The starting design is an antibody Fv set against an antibiotic biosynthesis monooxygenase from Myxococcota. Residues are numbered sequentially along each chain, not by an antibody scheme.

Target: MNEEIVWTLDGDIREGKQDELRALLSRASESVESEEAGTLGWEMFLSEDGTKLHALERYADSKAALAHLGGFAKIAKDFMAMVEVTGFAVYGAASEELRAAIADWQPRYHAPFGGFRR

Starting design: VH: EVQLVESGAEVKKPGASVKVSCKASGYNFTVGTLHWVRQAPGQRLEWMGWILPKYGKAKYSQKFQDRVTITRDTSASTAYMELSSLRSEDTAIYYCARLGSLLASYRPGIPDEYLGYWGQGTLVTVSS VL: QSALTQPASVSGSPGQSITISCTGTSSDVRYLNFLSWFQQHPGKAPKLMLYDVSNRPSGVSSRFSGSKSGNTASLTISGLQAEDEADYYCSSFDSNGELVFGGGTKLTVL

Predicted starting complex, target first:
């Protein structure tokens, strides 16, 4: 049974903020890895020209995703000061509770259709 | 200018049902969640449930789940709360509210001023 | 968190600062990061004063500020004025996606 939730977040890094963002995300990554057993992957990627952030995040289930949002809230203000979010996509059978929790972000939802993950 | 306009006050007898409407304007009704919260005289705010207007899916407080139904009509930008098997302790002001979701500090396409709006409240009086 | 505990009342004199606490119980402290504060005058609908612990909507006085430490969020009102006399509620989502309100705090300005 595949309960995993994957989401991607895309954003434009505000001018002059790349190094500060790297430091913020490095600290956040350490917290997430040590505190969130249900966060199975939390990966931040930079466009080749260094101007865009692409996040790929994997959660064991909808509750794990909700728990991550609780932790992320601590840095959310600083993150948004450095990044203008331009896209948010969710993959998996997100629960009604998760959908309500992120509804204002207007995520694009994608239900399971095929394939596998190791 | 976000507005939530509720239907008028109601007087009901015990055992009846009441259906309160909440018409939204000034924002995209299908974005976010809409909550129903009641307040009995002199009492604290009490959450009853929320609806995701885009999907028509609702979640109810355990206290009310056997008696409350929350619905919406997206073409009318209107949500409804129906409470059945009314008792005298159901006398209260019933509010609809557009409250912030998680990470309400930032949301693409939704200004901060569109959050935290409440309807004017609907007094429901249950008496014999 | 399954409950939010507030003091029943607080009081202060005009010009002072006061703090109202909101303490979560039996729940993951991370959900308190989504905590909001509402002000309610008698006979009126609640008004949002703060969201996500410390963010102030436009039109709310900078005399209102918020913070959180561990399992406790705080609303601080500086330069207390007579019009601040009201009931104050905290609220947050819990881990089950339900909205939780604190019991409310009556602020009296003496």
């Amino acid at each position: 049974m595949n309960e995993e939730i994957v989401w991607t977040l895309d954003g434009d890094i505000r001018e002059g903020k790349q190094d500060e963002l790297r430091a913020l995300l490095s600290r956040a990554s350490e917290s997430v890895e040590s505190e969130e057993a249900g966060t199975l992957g939390w990966e931040m990627f930079l466009s080749e020209d260094g101007t865009k952030l692409h996040a790929l995040e994997r959660y064991a289930d909808s509750k794990a995703a909700l728990a991550h949002l609780g932790g992320f809230a601590k840095i959310a203000k600083d993150f948004m000061a450095m990044v203008e979010v331009t896209g948010f996509a969710v993959y998996g059978a997100a629960s009604e509770e998760l959908r309500a929790a992120i509804a204002d972000w207007q995520p694009r939802y994608h239900a399971p259709f095929g394939g596998f993950r190791r | 200018e976000v507005q939530l306009v509720e239907s008028g006050a109601e007087v009901k007898k015990p055992g009846a049902s009441v259906k309160v409407s909440c018409k939204a304007s000034g924002y995209n009704f299908t974005v976010g969640t809409l909550h129903w919260v009641r307040q009995a005289p002199g009492q604290r705010l009490e959450w009853m449930g929320w609806i995701l207007p885009k999907y028509g899916k609702a979640k109810y407080s355990q206290k009310f789940q056997d008696r409350v139904t929350i619905t919406r009509d997206t073409s009318a930008s209107t949500a409804y709360m129906e409470l059945s098997s009314l008792r005298s302790e159901d006398t209260a002001i019933y509010y609809c509210a557009r409250l912030g979701s998680l990470l309400a500090s930032y949301r693409p396409g939704i200004p901060d001023e569109y959050l935290g709006y409440w309807g004017q409240g609907t007094l429901v009086t249950v008496s014999s | 968190q399954s409950a939010l505990t507030q003091p029943a009342s607080v009081s202060g004199s005009p010009g002072q600062s006061i703090t109202i606490s909101c303490t979560g119980t039996s729940s993951d402290v991370r959900y308190l990061n989504f905590l909001s504060w509402f002000q309610q005058h008698p006979g009126k609908a609640p008004k949002l004063m703060l969201y996500d612990v410390s963010n102030r909507p436009s039109g709310v006085s900078s005399r209102f500020s918020g913070s959180k430490s561990g399992n406790t969020a705080s609303l601080t009102i500086s330069g207390l004025q007579a019009e601040d006399e009201a009931d104050y509620y905290c609220s947050s989502f819990d881990s089950n996606g339900e909205l939780v309100f604190g019991g409310g705090t009556k602020l009296t300005v003496l």

The Fv lies across two helical stretches of the target. Heavy-chain CDR-H1 and CDR-H2 cover the stretch from Glu96 to Trp105, while light-chain CDR-L1 rests along the one from Lys63 to Met80, and CDR-H3 reaches both. Salt bridges join heavy-chain Lys59 to target Glu97 and heavy-chain Arg98 to target Asp104.

All structures and outcomes here come from a structural model: they are plausible predictions, untested by experiment. Each variant is built on and compared with the template, the best design up to that point.

## Heavy-chain Y106F with light-chain S54D

Heavy-chain Tyr106, in CDR-H3, rests against target Met80, while light-chain Ser54, in CDR-L2, has no stable contact. The variant outperforms the starting design in silico, and both replacements enter the template.

Heavy-chain Phe106 settles among target Leu9, Phe72, Phe79, Met80, Val85 and Trp105, and its backbone hydrogen-bonds to Trp105. Losing the hydroxyl probably lets the ring enter a hydrophobic pocket where a polar group would be costly to bury. Light-chain Asp54 makes no lasting contact, although its contribution cannot be separated out.

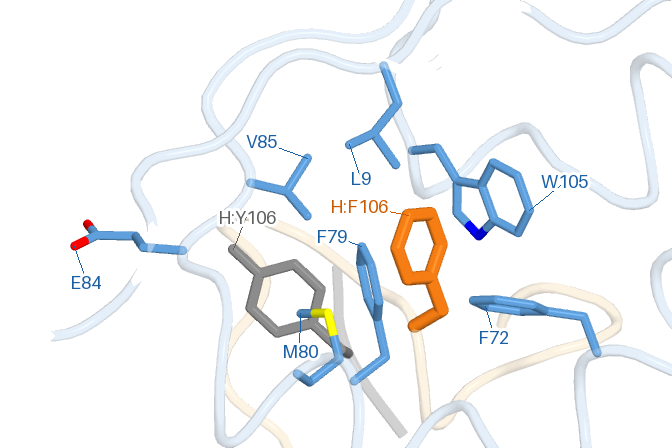
Heavy-chain Y106F among target Leu9, Phe72, Phe79, Met80, Val85 and Trp105, with the old side chain gray, the new one orange and the target blue. The close-ups each come from a single predicted structure, whose polar contacts are dashed; the text goes by what most predictions agree on, which may be fewer bonds.

## Heavy-chain L102F

Heavy-chain Leu102, in CDR-H3, touches target Ala101 and shares a backbone hydrogen bond with it. With phenylalanine here, the design is much more likely to bind, by the model, and becomes the template.

The ring keeps both interactions and also reaches target Leu66. It thus spans the two helical stretches, probably filling nonpolar space that leucine leaves open.

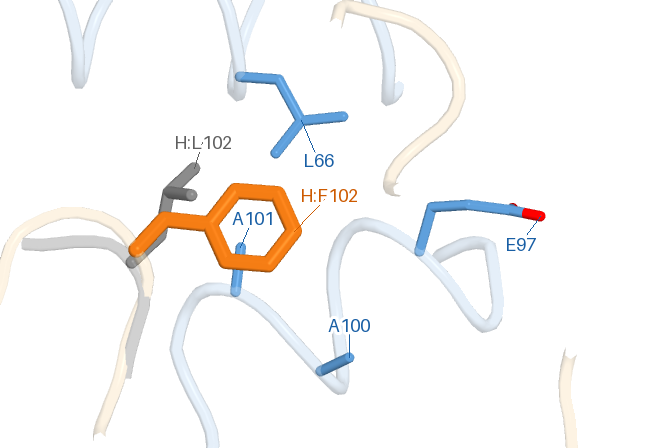
Heavy-chain L102F with target Leu66, Glu97, Ala100 and Ala101.

## Light-chain N33D

Light-chain Asn33, in CDR-L1, lies against target Gly70 and Ala73 and hydrogen-bonds to the Gly70 backbone. Aspartate is expected to hurt badly and is not kept.

The new side chain only grazes those residues, and the hydrogen bond disappears. Aspartate matches asparagine in size but cannot donate to a backbone carbonyl, and its charge probably sits poorly against this uncharged patch.

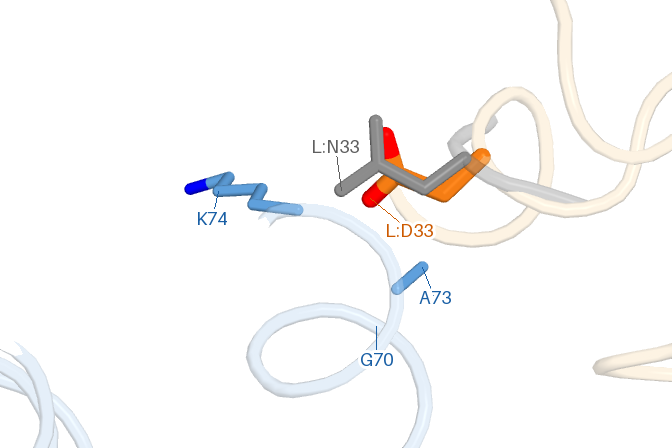
Light-chain N33D beside target Gly70, Ala73 and Lys74.

## Heavy-chain V31I with light-chain G97V

Heavy-chain Val31, in CDR-H1, contacts target Gln106, and light-chain Gly97, in CDR-L3, just brushes target Glu97. The pair performs about as well as the template in silico, so neither is adopted.

Heavy-chain Ile31 keeps the same partner, while light-chain Val97 meets target Leu66, Glu97 and Ala101. Light-chain Arg30 and Tyr31 lose contacts with the target, which may offset the added packing.

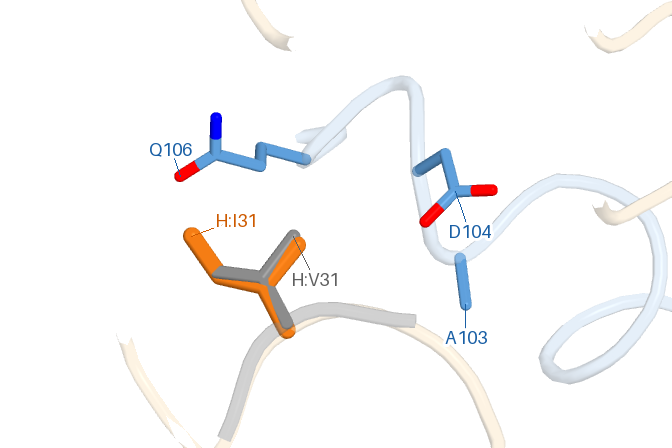
Heavy-chain V31I near target Ala103, Asp104 and Gln106.

## Heavy-chain S101Y/F106I

Heavy-chain Ser101, in CDR-H3, hydrogen-bonds to both the side chain and backbone of target Asp104, and heavy-chain Phe106 occupies the hydrophobic pocket. This variant underperforms severely in silico and is set aside.

Heavy-chain Tyr101 lies against target Ala100 and Ala101 without the serine's hydrogen bonds. Heavy-chain Ile106 retains the backbone bond to target Trp105, but its side chain packs only against target Ala76. A polar anchor and the pocket contacts vanish together, and either loss could explain the result.

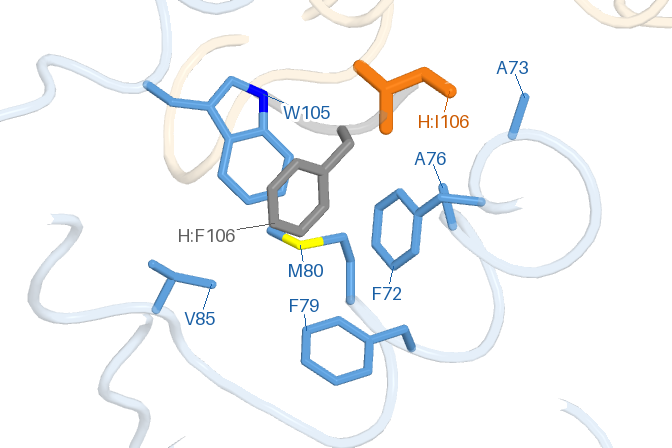
Heavy-chain F106I with target Phe72, Ala76, Phe79, Met80, Val85 and Trp105.

## Heavy-chain I110L

Heavy-chain Ile110, in CDR-H3, leans on target Asp104. Leucine is expected to make little difference, and the template stands.

The contact survives, suggesting that either branching pattern can cover this part of the target.

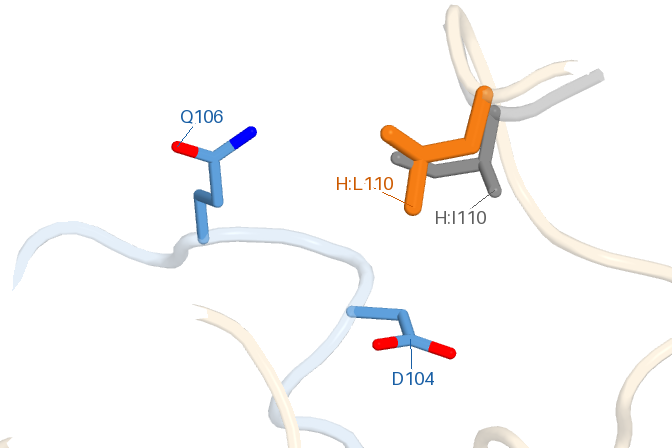
Heavy-chain I110L beside target Asp104 and Gln106.

## Heavy-chain V31I

Here heavy-chain Val31, the neighbour of target Gln106, is replaced on its own. By the model, binding is about as likely as before, and valine stays.

Isoleucine touches the same glutamine, and its extra carbon finds no new partner.

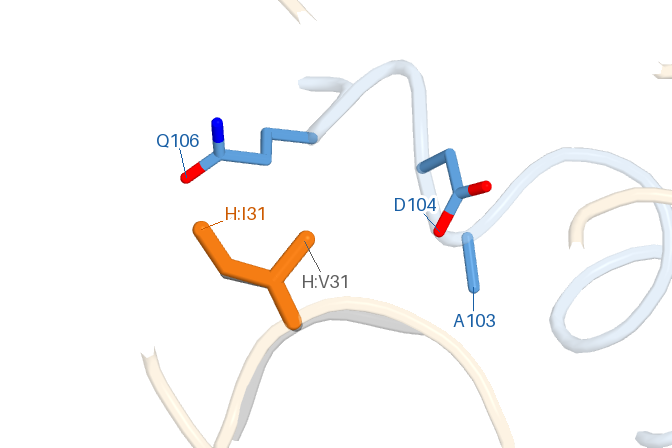
Heavy-chain V31I, made alone, near target Ala103, Asp104 and Gln106.

## Heavy-chain G32I with light-chain F34L

Heavy-chain Gly32, in CDR-H1, skims target Ala103 and Asp104, while light-chain Phe34, in CDR-L1, covers target Leu69 and Gly70. The variant is far less likely to bind, by the model, and is discarded.

The complex cannot be placed reliably, so no new contacts can be described. Isoleucine may crowd a space suited to glycine, or leucine may cover the helix less well than a flat ring.

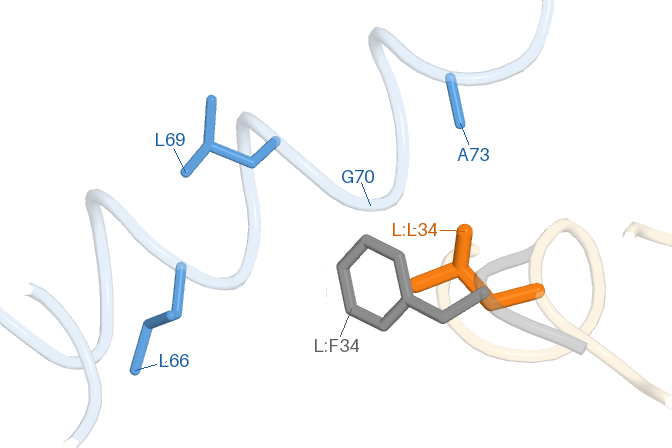
Light-chain F34L with target Leu66, Leu69, Gly70 and Ala73.

## Heavy-chain K57I/R107K

Heavy-chain Lys57, in CDR-H2, lies against target Glu96, and heavy-chain Arg107, in CDR-H3, makes glancing contact with target Met80. Together the replacements are expected to hurt considerably, and neither is retained.

Heavy-chain Ile57 still touches target Glu96, while heavy-chain Lys107 grazes target Met80, Asp104 and Trp105. A new salt bridge from light-chain Asp54 to target Lys77 does not rescue the variant. Removing a positive charge beside the glutamate may matter, but the contacts give no clear explanation.

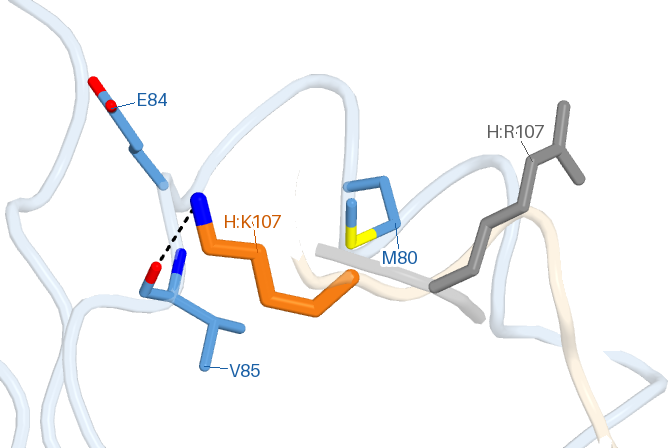
Heavy-chain R107K near target Met80, Glu84 and Val85.

## Heavy-chain L115F

Heavy-chain Leu115 belongs to CDR-H3 but has no persistent contact with the target. The variant is roughly level with the template in silico and is not taken forward.

Phenylalanine also stays clear of the target, which probably explains why the larger side chain changes so little.

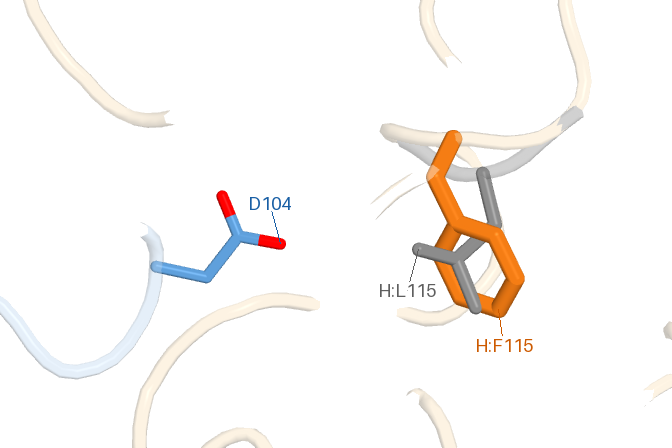
Heavy-chain L115F with target Asp104.

## Heavy-chain S101Q/P108G

Heavy-chain Ser101 holds target Asp104 through hydrogen bonds, and heavy-chain Pro108, also in CDR-H3, sits against target Met80 and Val85. By the model, this pair makes binding much less likely, so the template is unchanged.

Heavy-chain Gln101 only brushes target Ala100 and Ala101, and heavy-chain Gly108 keeps faint contact with target Met80. As in the variant carrying S101Y, heavy-chain Phe102 loses its backbone bond to target Ala101. Longer side chains may not fit the serine's place, though trading proline for glycine could also loosen the loop.

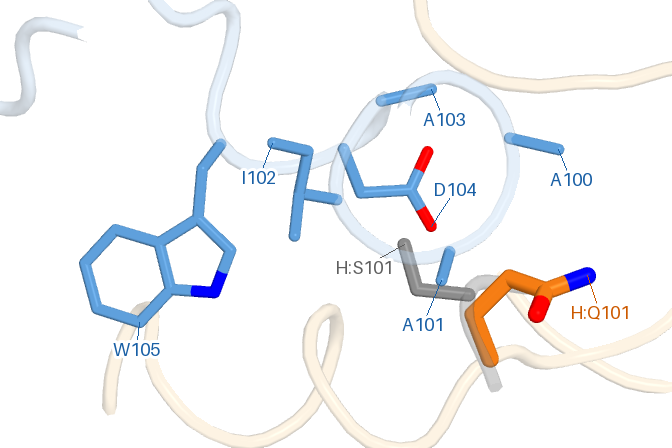
Heavy-chain S101Q beside the target segment from Ala100 to Trp105.

## Heavy-chain G100K with light-chain S95W

Heavy-chain Gly100, in CDR-H3, lightly touches target Asp104, as light-chain Ser95, in CDR-L3, does target Lys63 and Leu66. The variant underperforms by a wide margin in silico and is dropped.

Heavy-chain Lys100 forms no salt bridge with the aspartate. Light-chain Trp95 gains packing against target Leu66 and Ala67, but heavy-chain Phe106 loses target Phe72 and Phe79, along with its backbone bond to target Trp105. Added bulk at either site may pull the ring partly out of its pocket.

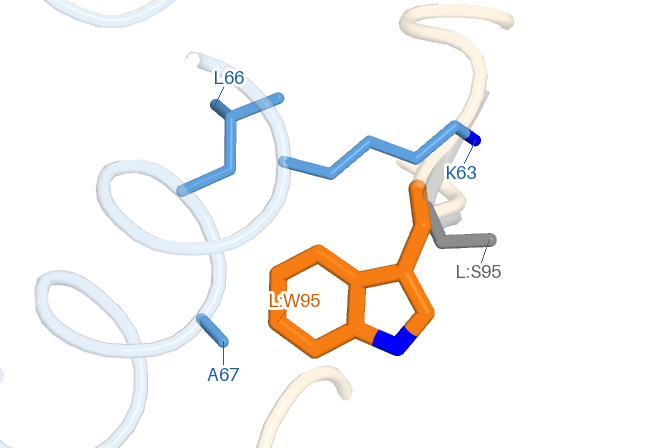
Light-chain S95W beside target Lys63, Leu66 and Ala67.

## Heavy-chain P111T

Heavy-chain Pro111, in CDR-H3, makes no sustained contact with the target. Threonine is expected to hurt substantially, and proline remains.

Threonine does not engage the target either, so direct contacts cannot account for the outcome. Elsewhere in the loop, heavy-chain Leu103 loses target Phe72 and heavy-chain Pro108 loses target Met80. The rigid proline may help hold CDR-H3 in shape.

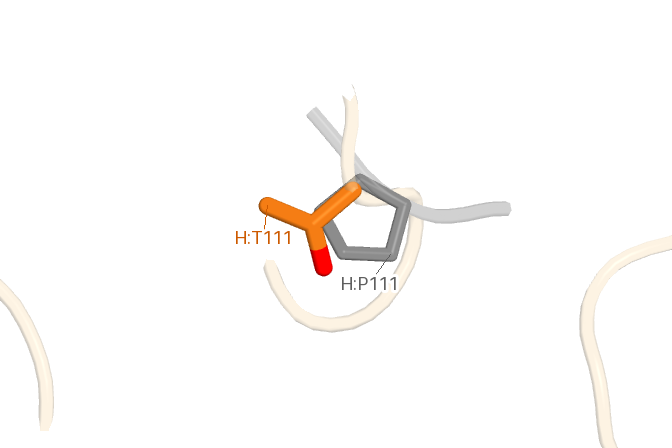
Heavy-chain P111T, with no target residue close enough to be drawn.

## Heavy-chain L115F with light-chain Y31W

Heavy-chain Leu115 lies off the interface, whereas light-chain Tyr31, in CDR-L1, rests on target Ala67. The combination is far less likely to bind, by the model, and is not adopted.

Neither new side chain holds a contact with the target. Because L115F alone changes little, Y31W is the likelier cause. The larger indole may be unable to take the tyrosine's place against the helix.

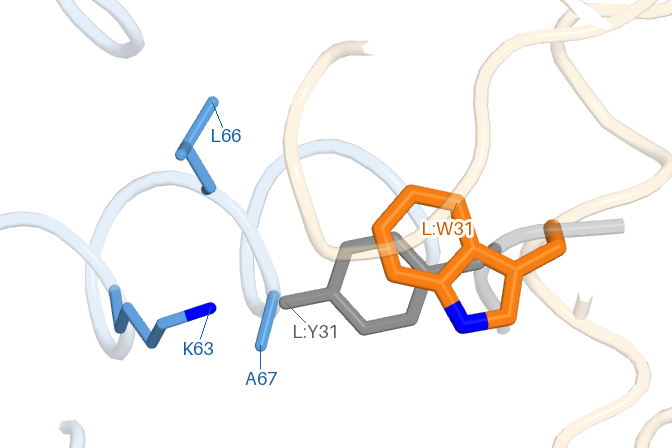
Light-chain Y31W near target Lys63, Leu66 and Ala67.

## Light-chain G97V

Light-chain Gly97, which grazes target Glu97, is now replaced alone. Valine is expected neither to help nor to hurt appreciably, and glycine is kept.

Valine again reaches target Leu66, Glu97 and Ala101, while heavy-chain Trp50 loses target Glu96 and light-chain Arg30 loses target Gly71. There appears to be room for a small branched side chain, but its gains may be cancelled elsewhere.

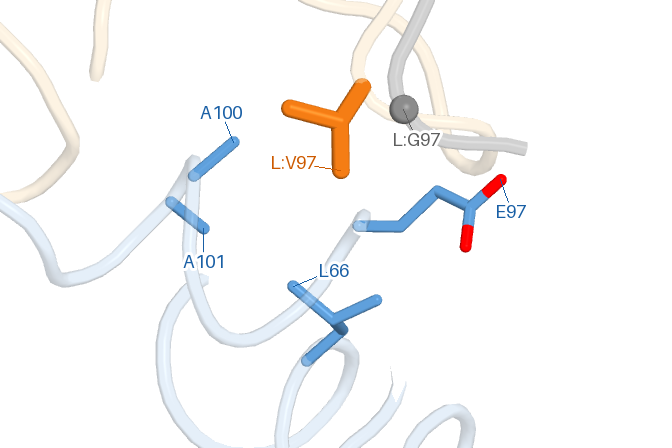
Light-chain G97V with target Leu66, Glu97, Ala100 and Ala101.

## Heavy-chain K57D with light-chain Y31F

Heavy-chain Lys57 contacts target Glu96, and light-chain Tyr31 contacts target Ala67. In silico the variant underperforms heavily, and the template stays.

The Fv shifts on the target. Heavy-chain Asp57 has no stable partner, and light-chain Phe31 leaves target Ala67 to brush target Glu97. Repulsion between the new aspartate and target Glu96 is a plausible cause, although the missing tyrosine hydroxyl may also contribute.

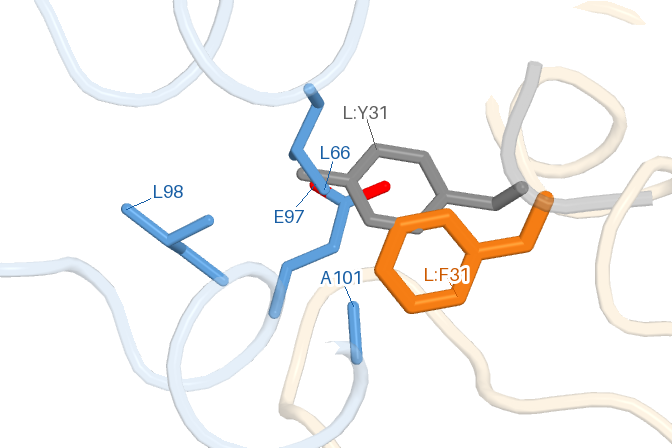
Light-chain Y31F near target Leu66, Glu97, Leu98 and Ala101, with the old binder laid onto the new pose.

## Heavy-chain S105G

Heavy-chain Ser105, in CDR-H3, makes only light contact with target Ala76 and Met80. Glycine is expected to hurt a great deal and is not carried forward.

It still grazes target Met80, so the small local change explains little. Heavy-chain Leu103 loses target Phe72, and light-chain Tyr31 loses target Ala67. Extra flexibility next to heavy-chain Phe106 may unsettle the loop.

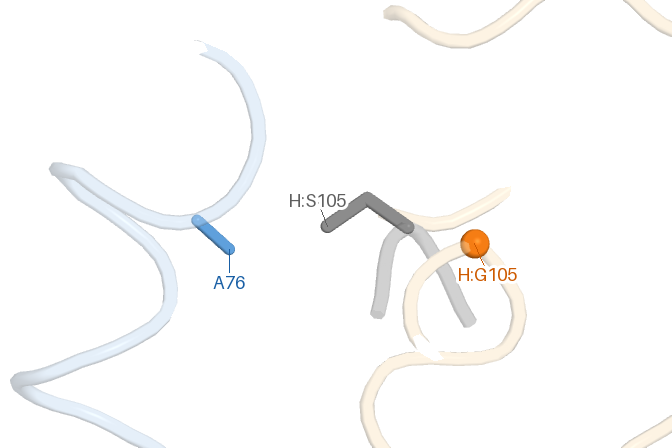
Heavy-chain S105G beside target Ala76.

## The resulting design and what the target favors

The best design carries heavy-chain L102F/Y106F and light-chain S54D. It greatly outperforms the starting design in silico, and its interface is predicted with confidence.

Final design: VH: EVQLVESGAEVKKPGASVKVSCKASGYNFTVGTLHWVRQAPGQRLEWMGWILPKYGKAKYSQKFQDRVTITRDTSASTAYMELSSLRSEDTAIYYCARLGSFLASFRPGIPDEYLGYWGQGTLVTVSS VL: QSALTQPASVSGSPGQSITISCTGTSSDVRYLNFLSWFQQHPGKAPKLMLYDVDNRPSGVSSRFSGSKSGNTASLTISGLQAEDEADYYCSSFDSNGELVFGGGTKLTVL

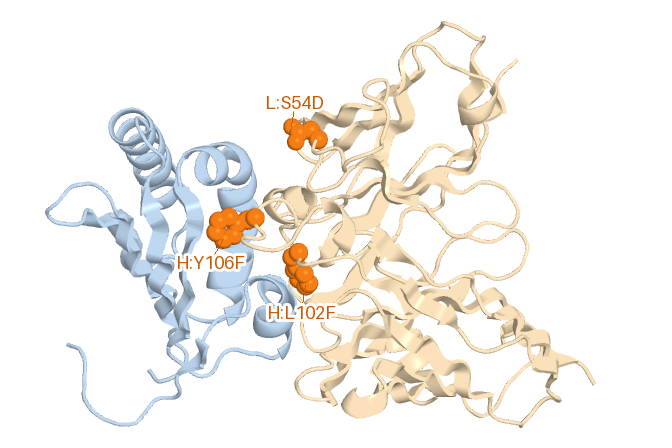
The whole final complex, with the target pale blue, the binder pale orange and the side chains that differ from the start as orange spheres.

The predictions favor an interface built around CDR-H3, with phenylalanine at heavy-chain 102 to bridge target Leu66 and Ala101. A second phenylalanine, at heavy-chain 106, suits the pocket formed by target Leu9, Phe72, Phe79, Met80, Val85 and Trp105.

Around this nonpolar core, the model prefers a hydrogen-bond donor at light-chain 33 for the backbone of target Gly70, and a small hydroxyl side chain at heavy-chain 101 for target Asp104. Heavy-chain Arg98 and Lys59 supply salt bridges to target Asp104 and Glu97, though neither is varied. Heavy-chain Lys57 and light-chain Tyr31 and Phe34 also seem worth keeping, but the evidence for them, as for heavy-chain Ser101, comes from paired replacements.

Modest hydrophobic changes at heavy-chain 31, 110 and 115 and light-chain 97 are predicted to be tolerated without benefit. The predictions argue against negative charge facing target Gly70 and against loosening CDR-H3 at heavy-chain Ser105 or Pro111, even though these residues have little or no contact with the target. More tentatively, they disfavor an acidic residue near target Glu96 and bulky side chains in place of heavy-chain Gly32, Gly100 or Ser101 or light-chain Ser95.